# Mutating a minibinder against a ketosteroid isomerase-like protein

The target, a ketosteroid isomerase-like protein from Actinomycetes: MLAFADKFFAVVSAGDIETLKTLYHDDVAVWHNYEEHEQNKEENLETLGSIPRRYDSFDYADARCVAIAGGFLRQHVIHASRNGKKAVIPAILRVYVDEGKVRRIEEYFDRGQLTAALT

The starting minibinder, 71 residues long: SIYDKLLEAAKDPKGIKEYEELLEKLVKAPGAKDPDDVQQKLLYIVGQAPGKIAGKLYDLSQAAVEKIKNQ

Folding the sequences together gives this model.
């Protein structure tokens, strides 16, 4: 489980959308604490694929991961930059994994803080 | 304000066309505009948008700022 978690976020961090497609179930759902609706596979791949355009840098640091029943919990710190401004935003994720693929992600972070730091 | 209308249009994919039209109005509006101020306000709005359209809104917003810089 922990090796899968490390691989998953390394793939996300690299912007490797093609590999990421293979790590998701077809019916994956991605929920964020700041959005009213869940993203499906295509929508989430678009969201993650646009990160290199919207930021000068976007990295995960200080990862702590615990295996749980049906997946893992991960805490990390988002380090993002744009136009000479920097954001340092803690995040926590519950990731549901079955049959070696991600079924669901629940991600919590302060999007308002991220946006304010970069504008 | 036009920025309030842009923020409302940025809330879902159905608003992308209206967002683009509002940006055209912003670019064409008479009077001097500070491109850095416009960029800061537009990037704030993009940061509040759903992730699935954030890339498109970012592209449209940066194109508008570039037009203002060239005025």
């Amino acid at each position: 489980m922990l090796a899968f978690a490390d691989k998953f976020f390394a793939v996300v961090s690299a912007g490797d959308i093609e590999t990421l497609k293979t790590l998701y179930h077809d019916d994956v759902a991605v929920w964020h604490n700041y959005e009213e609706h869940e993203q499906n596979k295509e929508e989430n791949l678009e969201t993650l694929g646009s990160i290199p355009r919207r930021y000068d840098s976007f990295d995960y640091a200080d990862a702590r991961c615990v295996a749980i029943a049906g997946g893992f919990l991960r805490q990390h710190v988002i380090h993002a930059s744009r136009n000479g401004k920097k954001a340092v935003i803690p995040a926590i994720l519950r990731v549901y994994v079955d049959e070696g693929k991600v079924r669901r992600i629940e991600e919590y972070f302060d999007r308002g803080q991220l946006t304010a730091a970069l504008t | 304000s036009i920025y309030d209308k842009l923020l409302e249009a940025a809330k879902d994919p159905k608003g992308i066309k209206e967002y683009e039209e509002l940006l055209e109005k912003l670019v064409k509006a008479p009077g001097a505009k500070d491109p850095d101020d416009v960029q800061q306000k537009l990037l704030y709005i993009v940061g509040q948008a759903p992730g699935k359209i954030a890339g498109k809104l970012y592209d449209l917003s940066q194109a508008a700022v570039e037009k203002i810089k060239n005025q």

The binder met the target through helix 3, helix 4 and the loop between them. Helix 3 lay against target R82, T115 and T119, while helix 4 faced a polar surface including target H37, E43, R53 and R54. Around the loop, backbone hydrogen bonds linked the binder to target E35, T47, R111 and T115.

Every structure and effect on binding described here came from computation, not experiment. Each design was made from the running best, initially the starting sequence, and compared with it.

## Design 1: Q48->N and Y58->F

With Q48->N and Y58->F, predicted affinity decreased. Binder Q48 had made a backbone hydrogen bond to target R111, and binder Y58 had rested against target R53 and R54. The mutations shortened an amide side chain and removed a ring hydroxyl, but no reliable pose emerged to show which mattered.

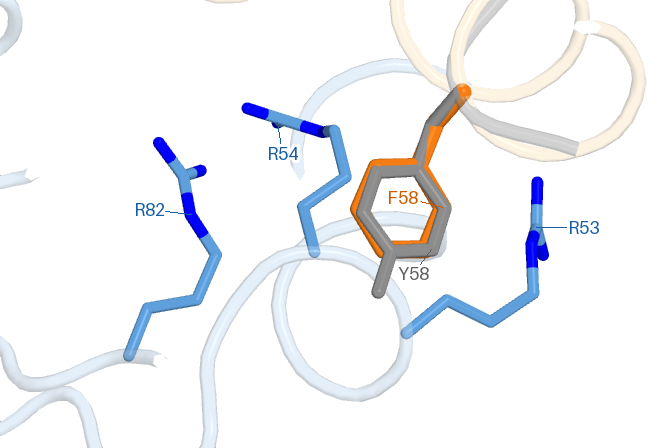
Y58->F overlaid on the earlier pose, with the old side chain gray, the new one orange, and target R53, R54 and R82 blue. These views use one predicted model apiece and draw its polar contacts as dashes; a bond that most other predictions lack is treated as absent in the text.

## Design 2: A54->M

A54->M was predicted to weaken binding. This helix 4 alanine had nestled against target R54. The variant could not be placed confidently, perhaps because methionine needed more room than that contact allowed.

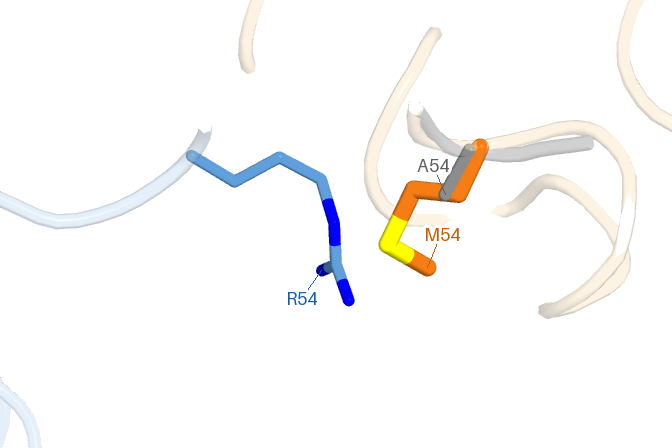
A54->M overlaid on the earlier pose, beside target R54.

## Design 3: A54->W

A54->W left predicted binding essentially unchanged and was not kept. The binder adopted a different pose: instead of touching target R54, tryptophan lay against target L73, I92, L93, R94, E106 and Y108, hydrogen bonding to E106. A similar outcome thus concealed a different interface.

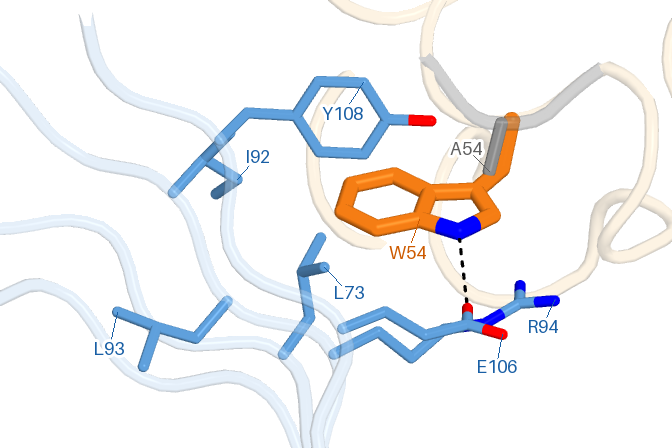
A54->W with the old binder overlaid on the new pose, among target L73, I92, L93, R94, E106 and Y108.

## Design 4: A49->N and Y58->E

The design carrying A49->N and Y58->E greatly underperformed in silico. Binder A49, in the loop, had formed a backbone hydrogen bond to target R111. Glutamate at binder position 58 offered a charge complementary to the target's arginines but gave up the ring. Without a dependable pose, neither mutation could be singled out.

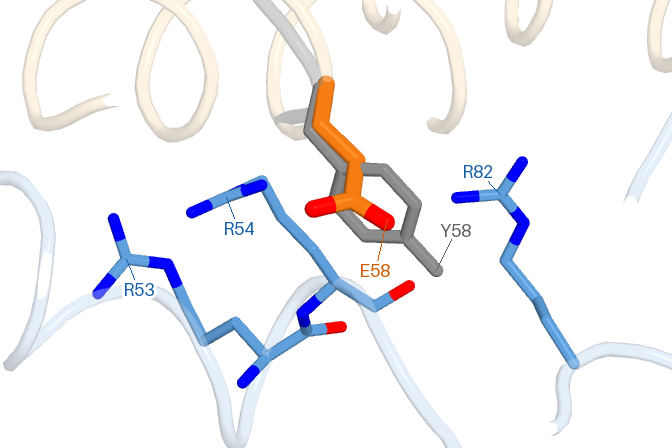
Y58->E overlaid on the earlier pose, near target R53, R54 and R82.

## Design 5: Q39->A and L43->K

Predicted binding was sharply reduced by Q39->A with L43->K. Binder Q39 had only grazed target N83, whereas binder L43 had packed against target R82. Lysine may have been repelled by that arginine, although the pose was uncertain and the mutation was not tested alone.

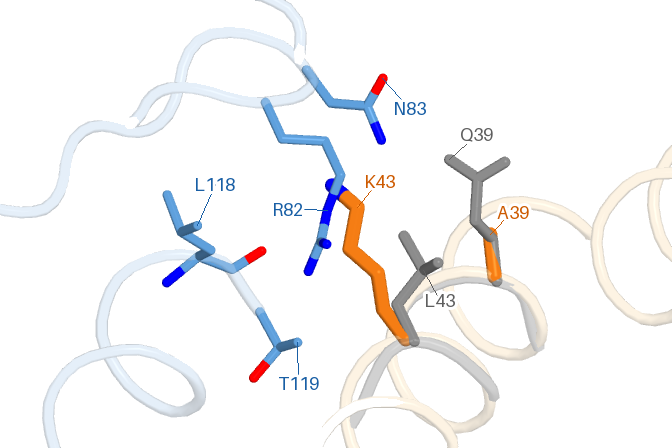
L43->K and Q39->A overlaid on the earlier pose, with target R82, N83, L118 and T119.

## Design 6: Y44->S and P50->K

Y44->S with P50->K made the design much less likely to bind, by the model. Binder Y44 had covered target T115 and T119, and binder P50 had brushed target E35 and R111. No clear pose was found; lost aromatic surface and a loosened loop were both plausible causes.

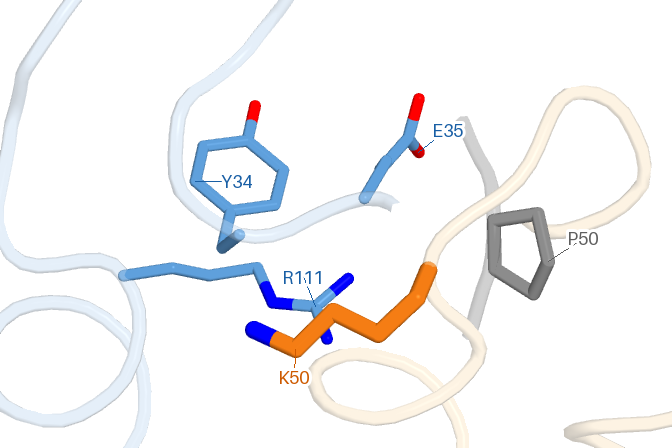
P50->K overlaid on the earlier pose, near target Y34, E35 and R111.

## Design 7: Q40->I and Q48->R

Together, Q40->I and Q48->R decreased predicted affinity. Binder Q40 had leaned on target T119, and binder Q48 had bonded through the backbone to target R111. An arginine near R111 could have introduced repulsion, but the variant's placement was too uncertain to confirm this.

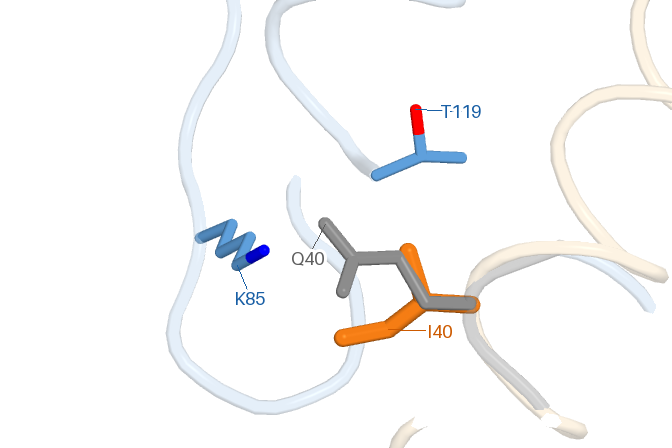
Q40->I overlaid on the earlier pose, with target K85 and T119.

## Design 8: Y58->V

Y58->V alone was predicted to weaken binding greatly. Tyrosine had lain against target R53 and R54, and the valine variant had no reliable pose. Arginines pack well against flat aromatic rings, so short, branched valine probably lacked the necessary reach and surface.

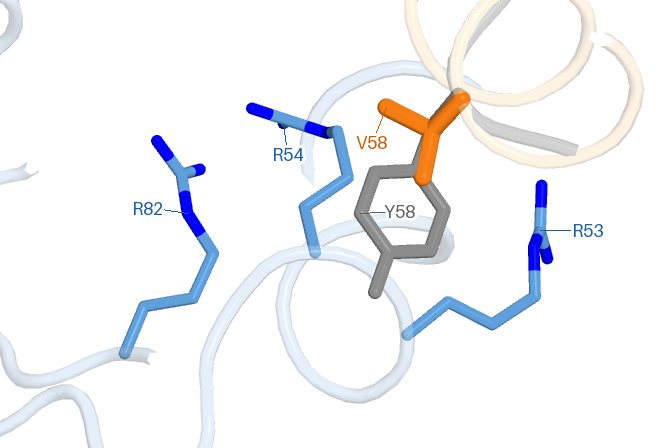
Y58->V overlaid on the earlier pose, beside target R53, R54 and R82.

## Design 9: G55->Y

The G55->Y design underperformed in silico. This helix 4 glycine had made only glancing contact with target S50, R53 and R54. The variant's pose was unresolved, but the gap may have been too narrow for a ring.

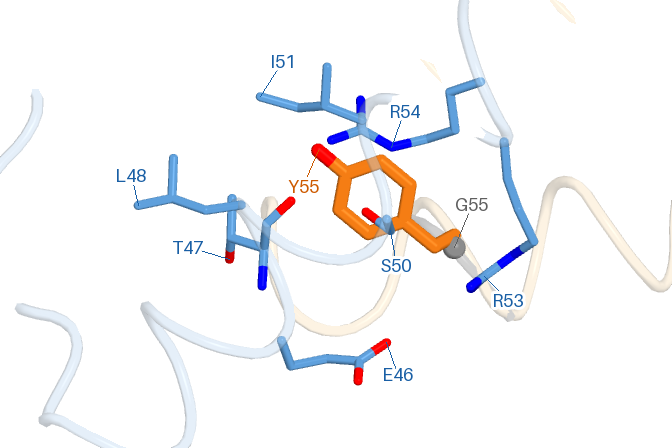
G55->Y overlaid on the earlier pose, with target residues including S50, R53 and R54.

## Design 10: K52->G

Predicted binding was reduced by K52->G. Near the start of helix 4, the lysine had packed against target H37 and E43, hydrogen bonding to the former and forming a salt bridge with the latter. It also had a backbone hydrogen bond to target T47. Glycine gave no trustworthy pose, possibly reflecting lost packing or a less stable helix.

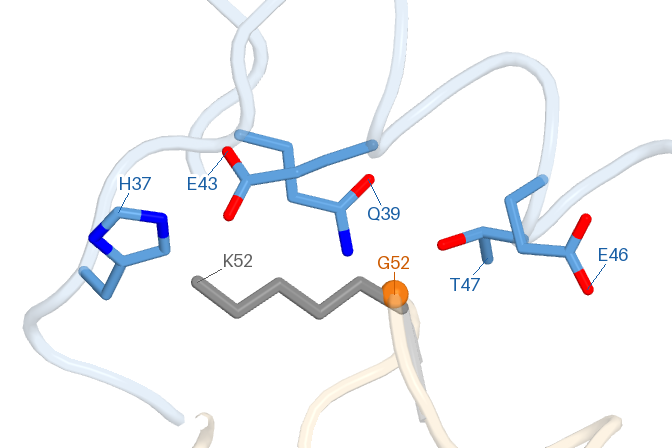
K52->G with target H37, Q39, E43, E46 and T47.

## Design 11: P50->D

After P50->D, predicted affinity decreased steeply. Proline's faint contacts with target E35 and R111 hardly explained so large an effect, and the new pose was uncertain. Its ring may have held the loop in shape, or target E35 may have repelled the aspartate.

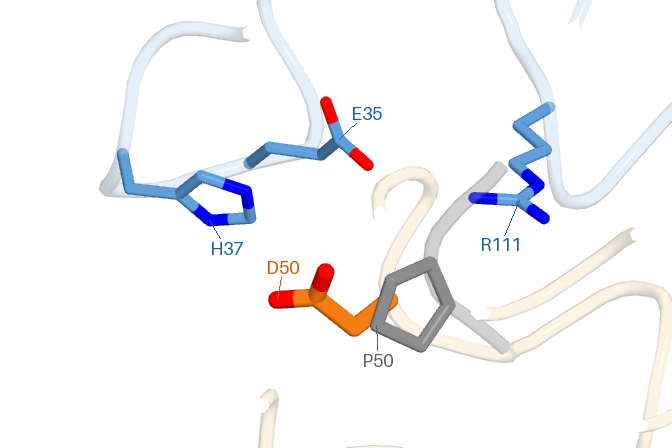
P50->D with target E35, H37 and R111.

## Design 12: K56->D and D59->Y

By the model, the design with K56->D and D59->Y was far less likely to bind. Binder K56 had scarcely reached target R53, while binder D59 had formed a salt bridge with it. No firm pose emerged, and an aspartate one helical turn earlier may have been unable to replace that bridge.

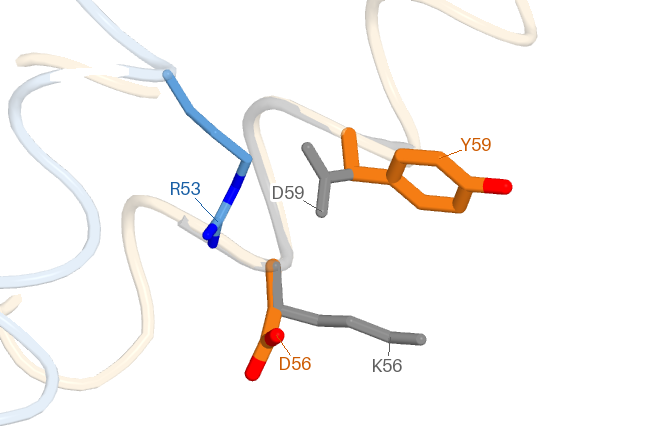
D59->Y and K56->D overlaid on the earlier pose, beside target R53.

## Design 13: D37->E

After D37->E, predicted affinity increased greatly, and this design became the running best. Neither aspartate nor glutamate at this helix 3 position touched the target consistently, so contacts did not explain the gain. Glutamate keeps the charge but favors helices more, and it may have steadied the helix carrying binder Q40, L43 and Y44.

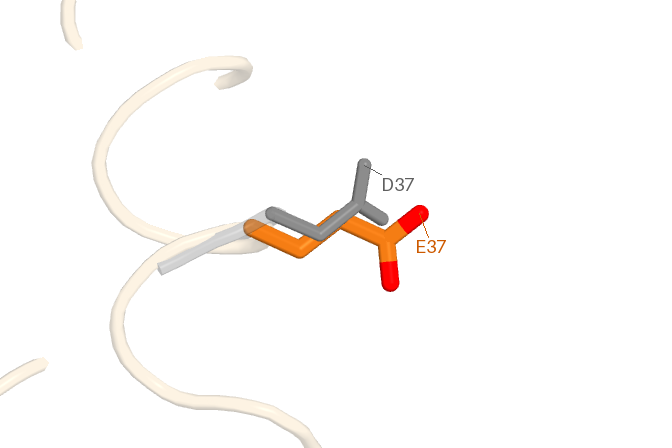
D37->E, with no target residue close enough to be drawn.

## Design 14: P50->Y and G51->K

Added to the E37 design, P50->Y and G51->K were predicted to weaken binding severely. Binder P50 had skimmed target E35 and R111, and binder G51 had made backbone hydrogen bonds to target E35 and T47. Large side chains may have obstructed this close approach, though the pose remained undetermined.

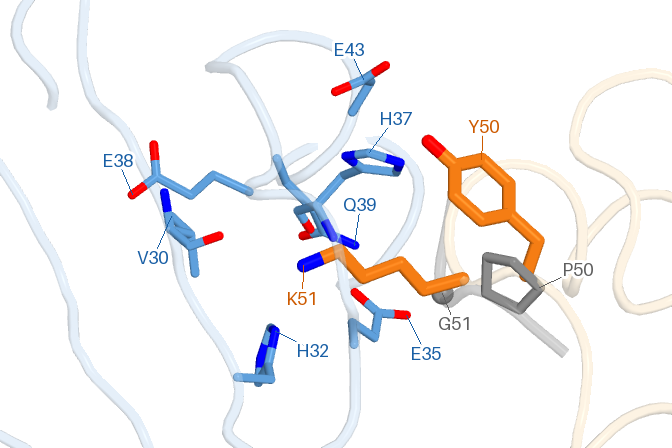
G51->K and P50->Y overlaid on the earlier pose, with target residues including E35, H37, Q39 and E43.

## Design 15: Y44->L and A54->Q

Combining Y44->L with A54->Q greatly reduced predicted binding. The pair removed the ring lying on target T115 and T119 and enlarged the side chain facing target R54. Lost packing and crowding both fitted earlier results, but there was no dependable pose to distinguish them.

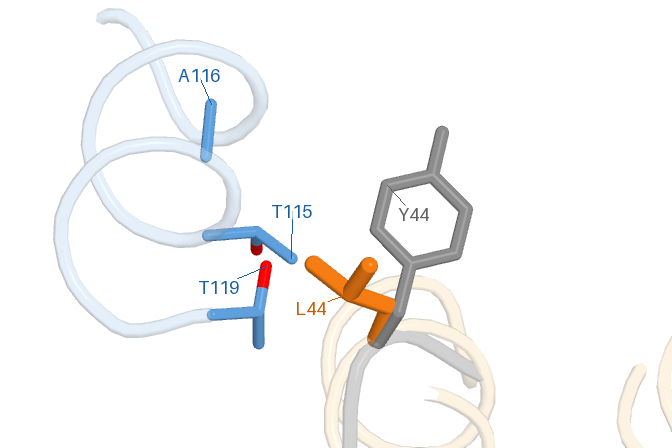
Y44->L overlaid on the earlier pose, near target T115, A116 and T119.

## Design 16: Q48->N and K52->P

The design with Q48->N and K52->P outperformed the running best in silico, and both mutations were carried forward alongside D37->E. Binder N48 retained the backbone hydrogen bond to target R111. Binder P52 packed against target Q39 and E43, giving up lysine's salt bridge to E43 and backbone hydrogen bond to target T47.

Proline often suits the first turn of a helix and, unlike the glycine of design 10, could have supplied both rigidity and packing. Still, neither mutation was isolated, and Q48->N had also appeared in the underperforming design 1.

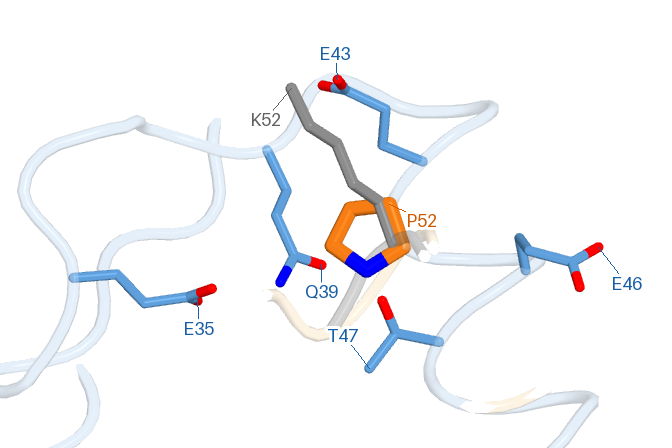
K52->P with target E35, Q39, E43, E46 and T47.

## Design 17: G47->N and P52->D

With G47->N and P52->D, the design underperformed in silico by a wide margin. Binder G47 had formed a backbone hydrogen bond to target T115. In a changed pose, the asparagine packed against target V66 and L73 and hydrogen bonded to target Q75 and the backbone of R64 and V66. Binder D52 made no lasting contact in place of proline's with target Q39 and E43. Crowding by asparagine or repulsion between the acids could have disfavored the earlier pose.

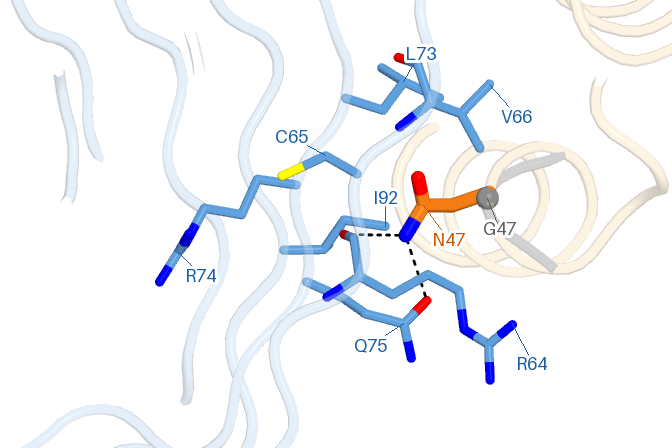
G47->N with the old binder overlaid on the new pose, near target residues including R64, V66, L73 and Q75.

## Design 18: P50->N

P50->N made binding much less likely, by the model. Proline had only lightly touched target E35, and the variant could not be placed reliably. Since neutral asparagine fared poorly, as aspartate had, loss of loop rigidity seemed a better explanation than charge alone.

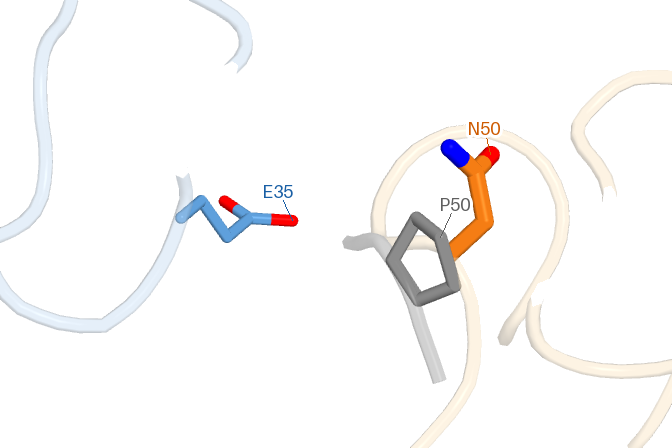
P50->N overlaid on the earlier pose, beside target E35.

## The final design and what the target favored

Design 16 was the overall best. It carried D37->E, Q48->N and K52->P, had a confidently predicted interface, and far outperformed the start in silico.

Its sequence: SIYDKLLEAAKDPKGIKEYEELLEKLVKAPGAKDPDEVQQKLLYIVGNAPGPIAGKLYDLSQAAVEKIKNQ

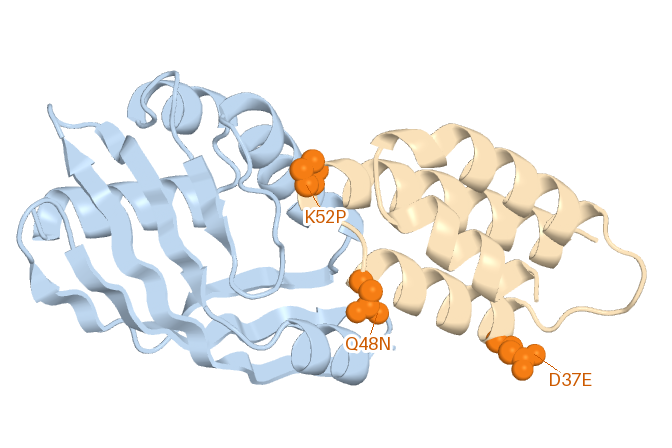
The whole final complex, with the target pale blue, the binder pale orange, and side chains that differ from the start as orange spheres.

The predictions favored a compact turn at the center of the interface. Binder G47, N48, A49 and G51 made the backbone hydrogen bonds to target T115, R111, E35 and T47, with binder P50 probably setting the shape. Proline at binder position 52, against target Q39 and E43, was favored in combination with N48. Glutamate was preferred to aspartate at binder position 37 despite making no steady contact.

On one flank, the favored design packed uncharged side chains against the target: binder Q40 on target T119, L43 on target R82, and aromatic Y44 on target T115 and T119. On the other, it met target R53 and R54 with a small A54, an aromatic Y58 that also hydrogen bonded to the R53 backbone, and an acidic D59.

Single mutations in the binder argued against replacing P50, or using glycine at 52, methionine at 54, tyrosine at 55 or valine at 58. Less directly, predictions for paired mutations discouraged enlarging G47 or G51, placing positive charge near target R82 or R111, and giving up Y44 or D59.